The target, a bacterial JAB domain-containing protein: MTNESTLFLRANGKKLKLSHAVILKMKEYRQDAYWKTEAGGILLGRHIIESKDIIVDSISTPLSGDKQTRFSFFRKAKRHQKLIDKVWHESNGTLNYLGEWHTHPESLPSPSNIDLRNWKRKLKQDKFYSDYLYFIIVGIQEIFVWEGCKSTYNINKLQKET

The starting binder, a 124-residue nanobody: QVQLVESGGGLVQTGDSLRLSCAASGRTDSILLMGWFRQAPGKERELVAAINWNRGYTYYADFAKGRFTISRDNAKNMLYLRMSSLKPEDTAVYYCAANTRPSNKPGEAAFDYWGQGTQVTVSS

Co-folded model of the target and the binder:
């Protein structure tokens, strides 16, 4: 068993960590067979005060019980703020909305023009506590991560550390 | 609810080409995946080709690669299968299928909606 977390280098020199559990759950939804369709959800986790690293602790999935976190519901952007506020309150401020993830049926995924427009819209319209959101695309072979900056609307692919 | 109606089947000779069509109606804005399946007498139903509805990625069964082309027209809610270099082994009822929700079930069990089928017969 590989008990691997995956680390990504942020532009500020700090790390984004995807927990092992998150990686395993994302891999369940890989579009590696013809019957598998696009799946996705939200990213939840912590901002580590001392190191300023970010940890993705959990994700929602299309089959999540909470209607507000299901992928189809989440894609309706007007409801993101309620979800962000709910997560903050229910965790007493310890679990944050960090962004979103979805799958592509390609080995090495890249965002579509539709993906990029949606990501920029979320940076401009959603209210959240941090200066950044994270966008993850799960391909068949690789998981890639982008960081979106709220102040500049720049979206940059993060380099995987390993 | 989605309704699917196939057309374009018929009797052809070995080596001929044929184009199947499938018209989708109803809640077509929720379609995620469409495909063509076939069933020959005495055999299990098998995938021919599938297409991701929004992104357009395609998958082909081995026997179809190089001879068959799946395509779609999202504006007209049409799915197509162009079959070329037809062989007697391609004789089967061809079905259009679709799903509208992510599924835990593999293979054809992932498809919720099916057409009635259209017969393709390839004579030697």
């Amino acid at each position: 068993m590989t008990n691997e977390s995956t680390l990504f280098l942020r532009a500020n020199g700090k790390k984004l960590k995807l927990s092992h559990a998150v990686i395993l759950k994302m891999k369940e939804y890989r579009q590696d067979a013809y019957w598998k369709t696009e799946a996705g959800g939200i990213l939840l986790g912590r901002h580590i005060i001392e190191s300023k690293d970010i940890i993705v602790d959990s994700i929602s999935t299309p089959l999540s019980g909470d209607k507000q976190t299901r992928f189809s519901f989440f894609r309706k952007a007007k409801r993101h703020q309620k979800l962000i506020d709910k997560v903050w309150h229910e965790s007493n401020g310890t679990l944050n909305y960090l962004g979103e993830w979805h799958t592509h049926p390609e080995s090495l995924p890249s965002p579509s023009n539709i993906d990029l427009r949606n990501w920029k819209r979320k940076l401009k319209q959603d209210k959240f506590y941090s200066d950044y959101l994270y966008f993850i695309i799960v391909g068949i072979q690789e998981i890639f991560v982008w960081e979106g900056c709220k102040s500049t609307y720049n979206i940059n692919k993060l380099q995987k550390e390993t | 609810q989605v309704q699917l109606v196939e057309s374009g089947g018929g009797l052809v000779q070995t080596g001929d080409s044929l184009r199947l069509s499938c018209a989708a109606s109803g809640r077509t804005d929720s379609i995620l995946l469409m495909g063509w399946f076939r069933q020959a007498p005495g055999k299990e139903r098998e995938l021919v080709a599938a297409i991701n509805w929004n992104r357009g990625y395609t998958y082909y069964a081995d026997f179809a690669k190089g001879r068959f082309t799946i395509s779609r027209d999202n504006a007209k809610n049409m799915l197509y299968l162009r079959m070329s270099s037809l062989k007697p082994e391609d004789t089967a009822v061809y079905y259009c299928a679709a799903n509208t929700r992510p599924s835990n079930k593999p293979g054809e069990a992932a498809f919720d909606y099916w057409g009635q089928g259209t017969q393709v017969t390839v004579s030697s």

The site consisted mostly of target loops, including the stretch from Tyr34 to Ala39, Pro62 and the run from His104 to Glu106, with Asp115 on a nearby helix. All three of the nanobody's complementarity-determining regions (CDRs) reached it, as did the framework. Residues are numbered sequentially along each chain, not by an antibody scheme. Every structure and change in binding described here was computed, and none was measured.

## Trial 1: Y59R + P102G

The binder's Tyr59, in CDR2, lay against target Tyr34, and its Pro102, in CDR3, against target Pro62. Replacing them with arginine and glycine underperformed in silico, and the starting design remained the parent sequence. No reliable binding mode emerged. Losing an aromatic face, loosening CDR3, or both may have been responsible.

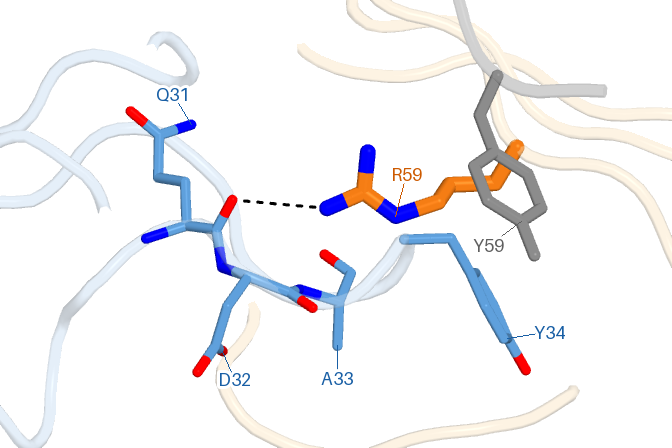
Y59R, with the old side chain in gray, the new one in orange, and target Gln31, Asp32, Ala33 and Tyr34 in blue. The close-ups each come from a single predicted structure, whose polar contacts are dashed; a bond that most other predictions lack is treated as absent in the text.

## Trial 2: Y59W + P102M

The same two binder residues, facing target Tyr34 and Pro62, became tryptophan and methionine. This pair was predicted to stabilize the complex and was carried forward. Trp59 kept the contact with target Tyr34, while Met102 touched target Ala39 as well as Pro62. A broader ring and a longer nonpolar chain probably buried more surface, although their contributions could not be separated.

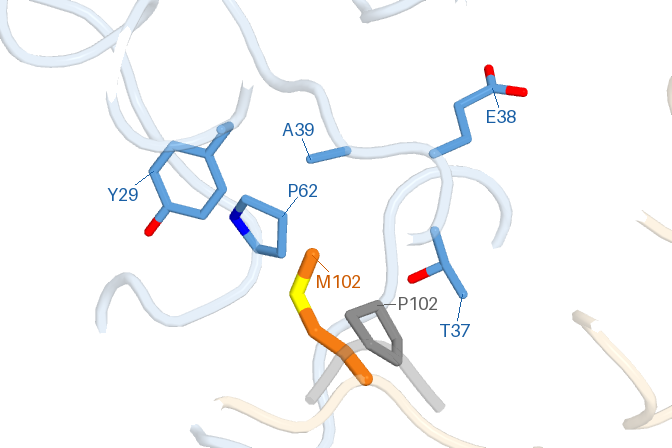
P102M with target Tyr29, Thr37, Glu38, Ala39 and Pro62.

## Trial 3: P106R

Pro106 in the binder's CDR3 rested on target Trp35. Arginine in its place outperformed the parent sequence in silico and was kept. Arg106 met the same tryptophan. Its long chain and flat, charged tip can lie along an indole ring, which may have suited this partner better than proline did.

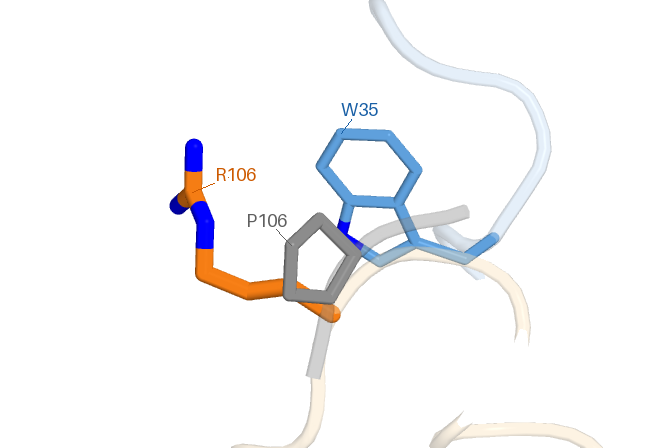
P106R beside target Trp35.

## Trial 4: L32K + R106G + G107T

In the binder, Leu32 of CDR1 touched target Thr37, Arg106 lay on target Trp35, and Gly107 grazed target Tyr34 and Trp35. Together, the three edits were computed to be strongly unfavorable and were discarded. The model could not place the binder with confidence. Putting a charge at a nonpolar contact and removing a side chain from target Trp35 were both plausible causes.

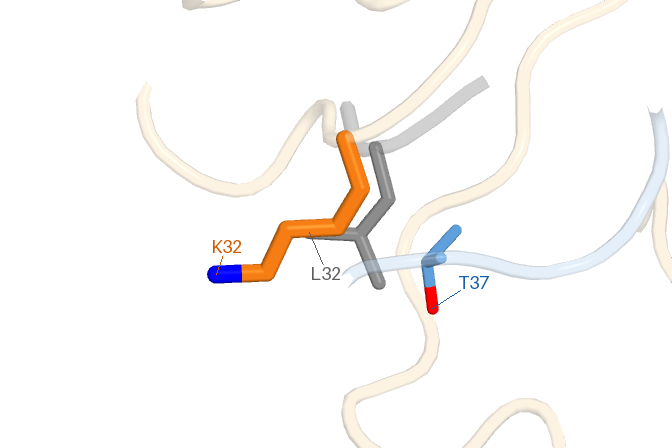
L32K beside target Thr37.

## Trial 5: N54L + R55K + Y57F

In the binder's CDR2, Asn54 only brushed target Phe74. Arg55 formed salt bridges with target Glu38 and Asp115 and a hydrogen bond with His104, while Tyr57 lay against target Pro105 and Glu106, hydrogen-bonding to the latter. The edited binder was more likely to bind, by the model, and became the parent sequence.

The binder shifted, and its Met102 lost a contact with target Leu63. Leu54 reached target Ile114, Lys55 kept its predecessor's polar bonds and added one to target His102, and Phe57 covered target His104 through Glu106 without the hydrogen bond. More nonpolar contact around a preserved charge pairing may explain the gain.

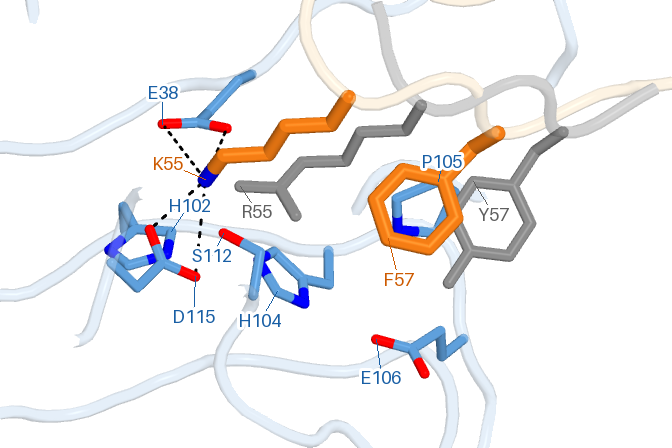
R55K + Y57F with target Glu38, His102, His104, Pro105, Glu106, Ser112 and Asp115.

## Trial 6: N104Q

The binder's Asn104, in CDR3, had no lasting contact with the target. Lengthening it to glutamine left predicted binding about the same, and the edit was not kept. Gln104 found no partner either.

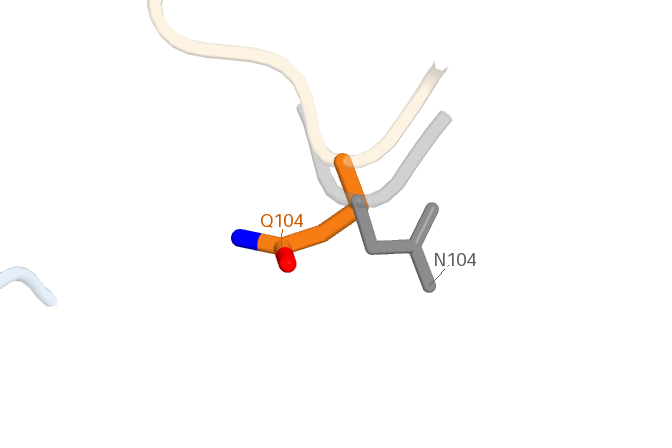
N104Q, with no target residue near enough to be drawn.

## Trial 7: L32R + F111L

The binder's Leu32 sat against target Thr37, and Phe111 of CDR3 against target Tyr34. The two edits were predicted to destabilize the complex severely and were dropped. Arg32 hydrogen-bonded to target Thr37 and the Glu38 backbone, but Leu111 scarcely reached target Tyr34, and the binder's Leu33 moved from target Trp35 and Thr37 to Tyr34. The new hydrogen bonds apparently could not offset the disturbed packing.

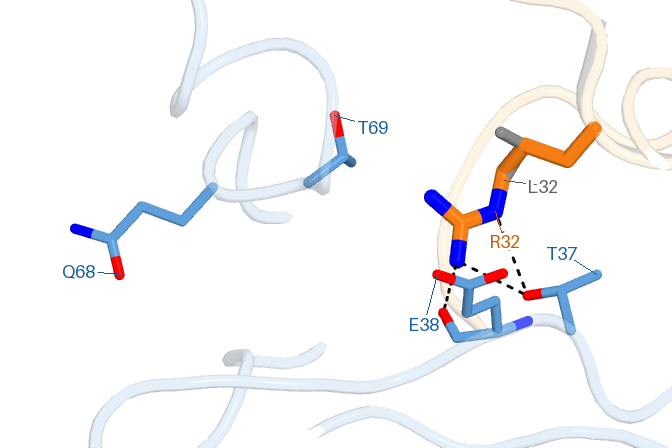
L32R with target Thr37, Glu38, Gln68 and Thr69.

## Trial 8: N52T + N99I

Neither Asn52 in the binder's CDR2 nor Asn99 in CDR3 touched the target consistently. Threonine and isoleucine there were computed to be favorable, and both entered the parent sequence. Thr52 only skimmed target Gln31, whereas Ile99 settled against target Trp35 and Thr37. Elsewhere in the binder, Lys55 gained packing with target Glu38, Leu33 left target Trp35, and Ala50 left target Tyr34. The new nonpolar contact at position 99 seemed the likelier source of the gain, though it was not tested alone.

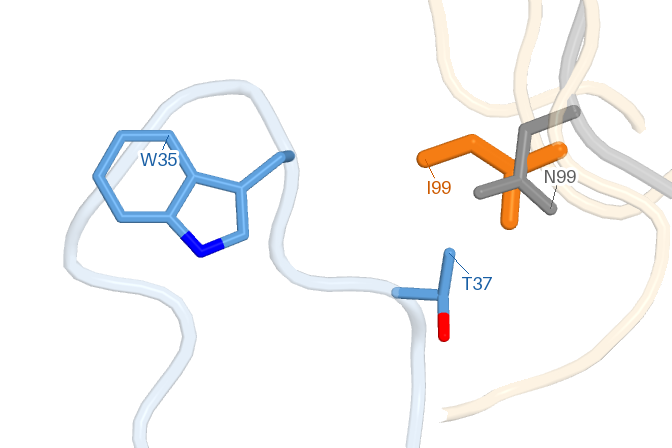
N99I with target Trp35 and Thr37.

## Trial 9: L54N + K55R + M102P

These edits restored three starting residues. The binder's Leu54 had touched target Ile114, and Lys55 had bonded to target Glu38, Asp115, His102 and His104. Met102 had by now spanned target Tyr29, Thr37, Ala39, Pro62 and Leu63. The variant was less likely to bind, by the model, and was set aside.

Arg55 retained the polar bonds, but Asn54 lost target Ile114, Pro102 reached only target Pro62, and Phe57 came away from target His104. Reduced nonpolar contact was a reasonable explanation.

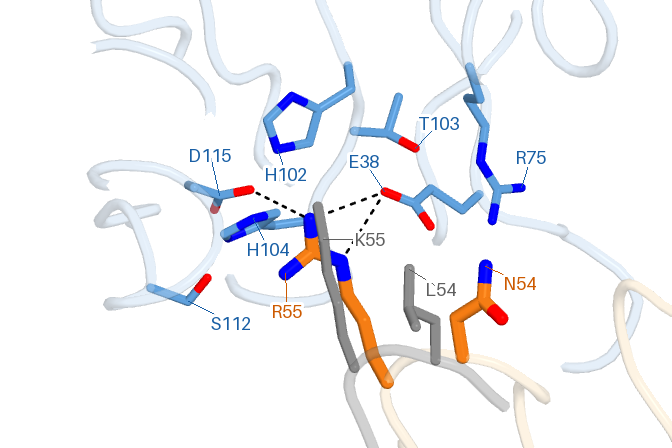
K55R + L54N with target Glu38, Arg75, His102, Thr103, His104, Ser112 and Asp115.

## Trial 10: S30G

Ser30 in the binder's CDR1 had no regular partner on the target. Glycine was computed to be roughly neutral, so the parent sequence stood. Gly30 also stayed clear of the target, suggesting that the serine side chain contributed little.

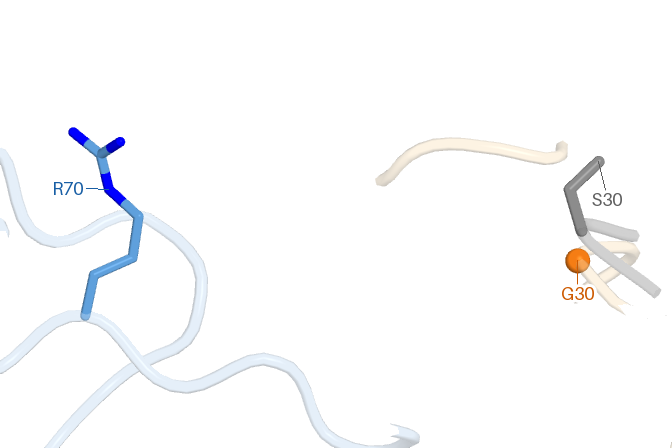
S30G near target Arg70.

## Trial 11: S30Y + L33F + F111L

The binder's Ser30 was free of steady contacts, Leu33 touched target Thr37, and Phe111 lay against target Tyr34. This combination underperformed badly in silico and was not adopted. Tyr30 found no partner, Phe33 met target Tyr34 instead of Thr37, and Leu111 hardly touched Tyr34. The binder shifted, its Met102 losing target Ala39 and Pro62 and its Lys55 losing packing with target Glu38. F111L was shared with trial 7, which suggested, without proving, that the ring at position 111 mattered.

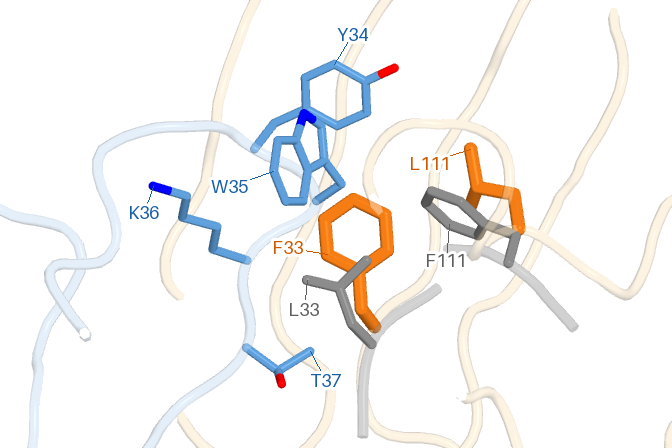
L33F + F111L with target Tyr34, Trp35, Lys36 and Thr37.

## Trial 12: D29G

Asp29 in the binder's CDR1 made no persistent target contact. The model found the glycine variant about as likely to bind as the parent sequence, which was retained. Gly29 made no contact either, so the lost charge probably lay outside the working interface.

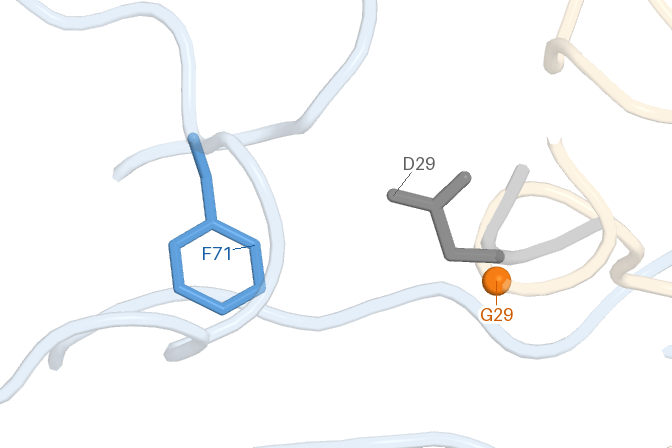
D29G near target Phe71.

## Trial 13: G107Y

The binder's Gly107 lay just within reach of target Tyr34 and Trp35. Tyrosine brought no appreciable change in predicted binding and was not carried forward. Its ring met target Trp35, but the binder's Glu108 lost a backbone hydrogen bond to target Tyr34, and Lys55 lost packing with target Glu38. Gains and losses may have cancelled.

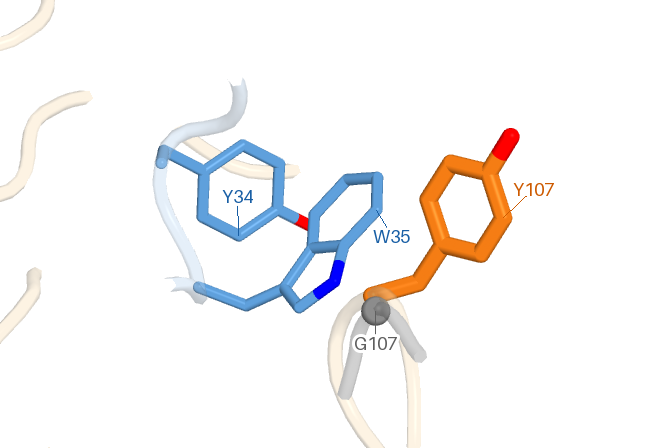
G107Y with target Tyr34 and Trp35.

## Trial 14: D29G + S103N + G107Y

In the binder, Asp29 had no steady partner, Ser103 of CDR3 brushed target Leu63, and Gly107 grazed target Tyr34 and Trp35. The variant performed on a par with the parent sequence in silico and did not replace it. Neither Gly29 nor Asn103 engaged the target. Tyr107 again gained target Trp35 while Glu108 lost its backbone hydrogen bond, apparently the same trade.

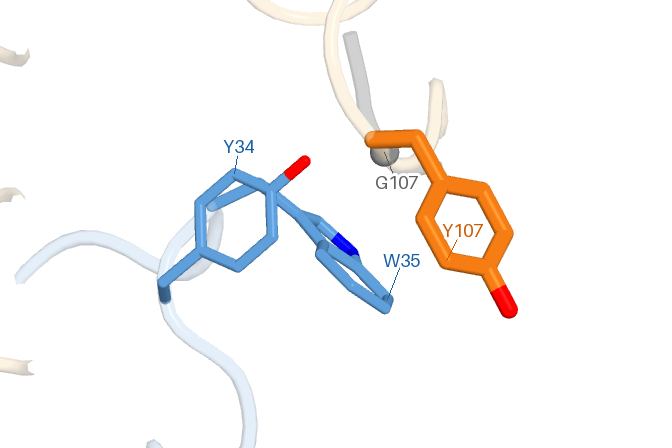
G107Y beside target Tyr34 and Trp35.

## Trial 15: K55R + M102P

The binder's Lys55 bonded to target Glu38, Asp115 and both histidines, while Met102 covered the patch from target Tyr29 to Leu63. Reverting both was computed to be highly unfavorable, and the parent sequence stayed. Arg55 kept the salt bridges but not the histidine hydrogen bonds, and Pro102 touched only target Pro62 and Thr69. At target Tyr34, the binder's Ala50 gained contact and its framework Phe37 lost it. The losses probably mattered, but the contacts did not explain why the penalty exceeded that of trial 9, which also included L54N.

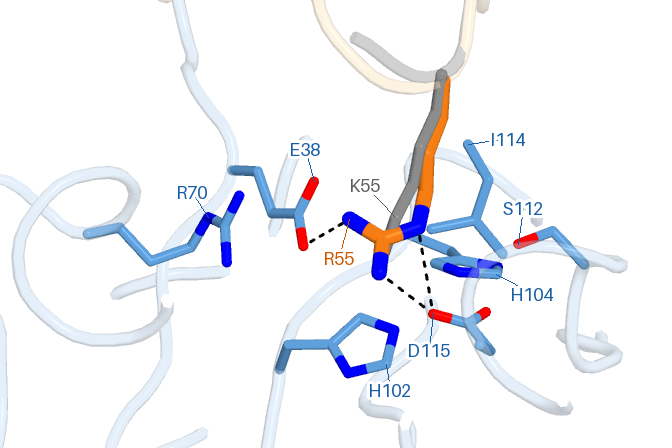
K55R with target Glu38, Arg70, His102, His104, Ser112, Ile114 and Asp115.

## Trial 16: K55R + W59Y

The binder's Lys55 sat among the target's acids and histidines, and Trp59 lay against target Tyr34. Restoring arginine and tyrosine was predicted to destabilize the complex greatly, and neither was kept. Arg55 held both salt bridges and the hydrogen bond to target His102 but lost the one to His104, while Tyr59 still touched target Tyr34. Such modest changes did not account for so large a penalty. All three variants containing K55R had underperformed in silico, which pointed toward lysine, although none isolated the edit.

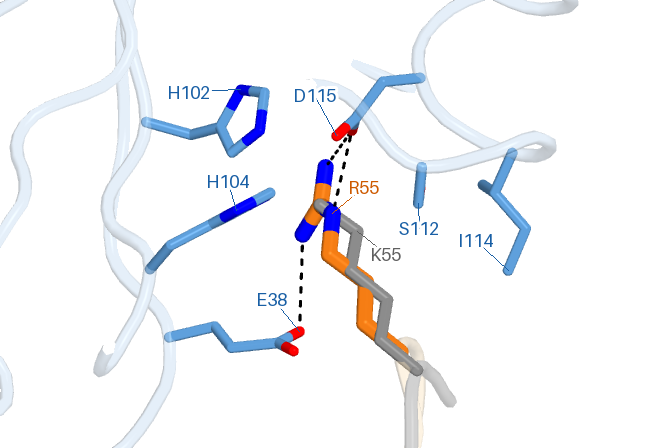
K55R among target Glu38, His102, His104, Ser112, Ile114 and Asp115.

## What the target wants from a binder

The best design arose in trial 8 and carried N52T + N54L + R55K + Y57F + Y59W + N99I + P102M + P106R. It far outperformed the start in silico, with a confidently modelled interface.

Its sequence: QVQLVESGGGLVQTGDSLRLSCAASGRTDSILLMGWFRQAPGKERELVAAITWLKGFTWYADFAKGRFTISRDNAKNMLYLRMSSLKPEDTAVYYCAAITRMSNKRGEAAFDYWGQGTQVTVSS

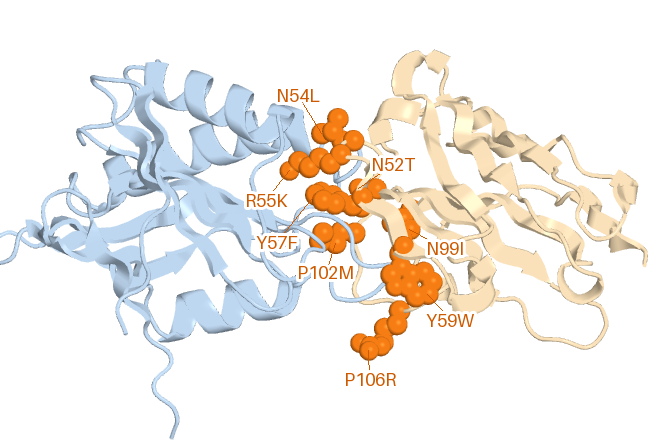
The whole final complex, with the target in pale blue, the binder in pale orange, and side chains that differ from the start as orange spheres.

The predictions favored aromatic and nonpolar side chains around target Tyr34, supplied by the binder's Trp59, Phe111 and framework Phe37 and Leu47. Target Trp35 and Thr37 were covered by the binder's Leu32, Leu33, Ile99 and Ala110, with Arg106 along the tryptophan. A long, flexible nonpolar residue at binder position 102 suited the patch around target Ala39 and Pro62. Target Glu38, Asp115, His102 and His104 appeared to prefer lysine at binder position 55, flanked by Leu54 against target Ile114 and Phe57 against target Pro105.

The predictions disfavored combinations that put a positive charge at binder position 32 or 59, replaced Phe111 with leucine, or restored Arg55, as well as those with glycine at 102 or 106, or proline back at 102. All of these were tested alongside other edits, so individual blame remained uncertain. D29G, S30G, N104Q and G107Y offered no predicted advantage.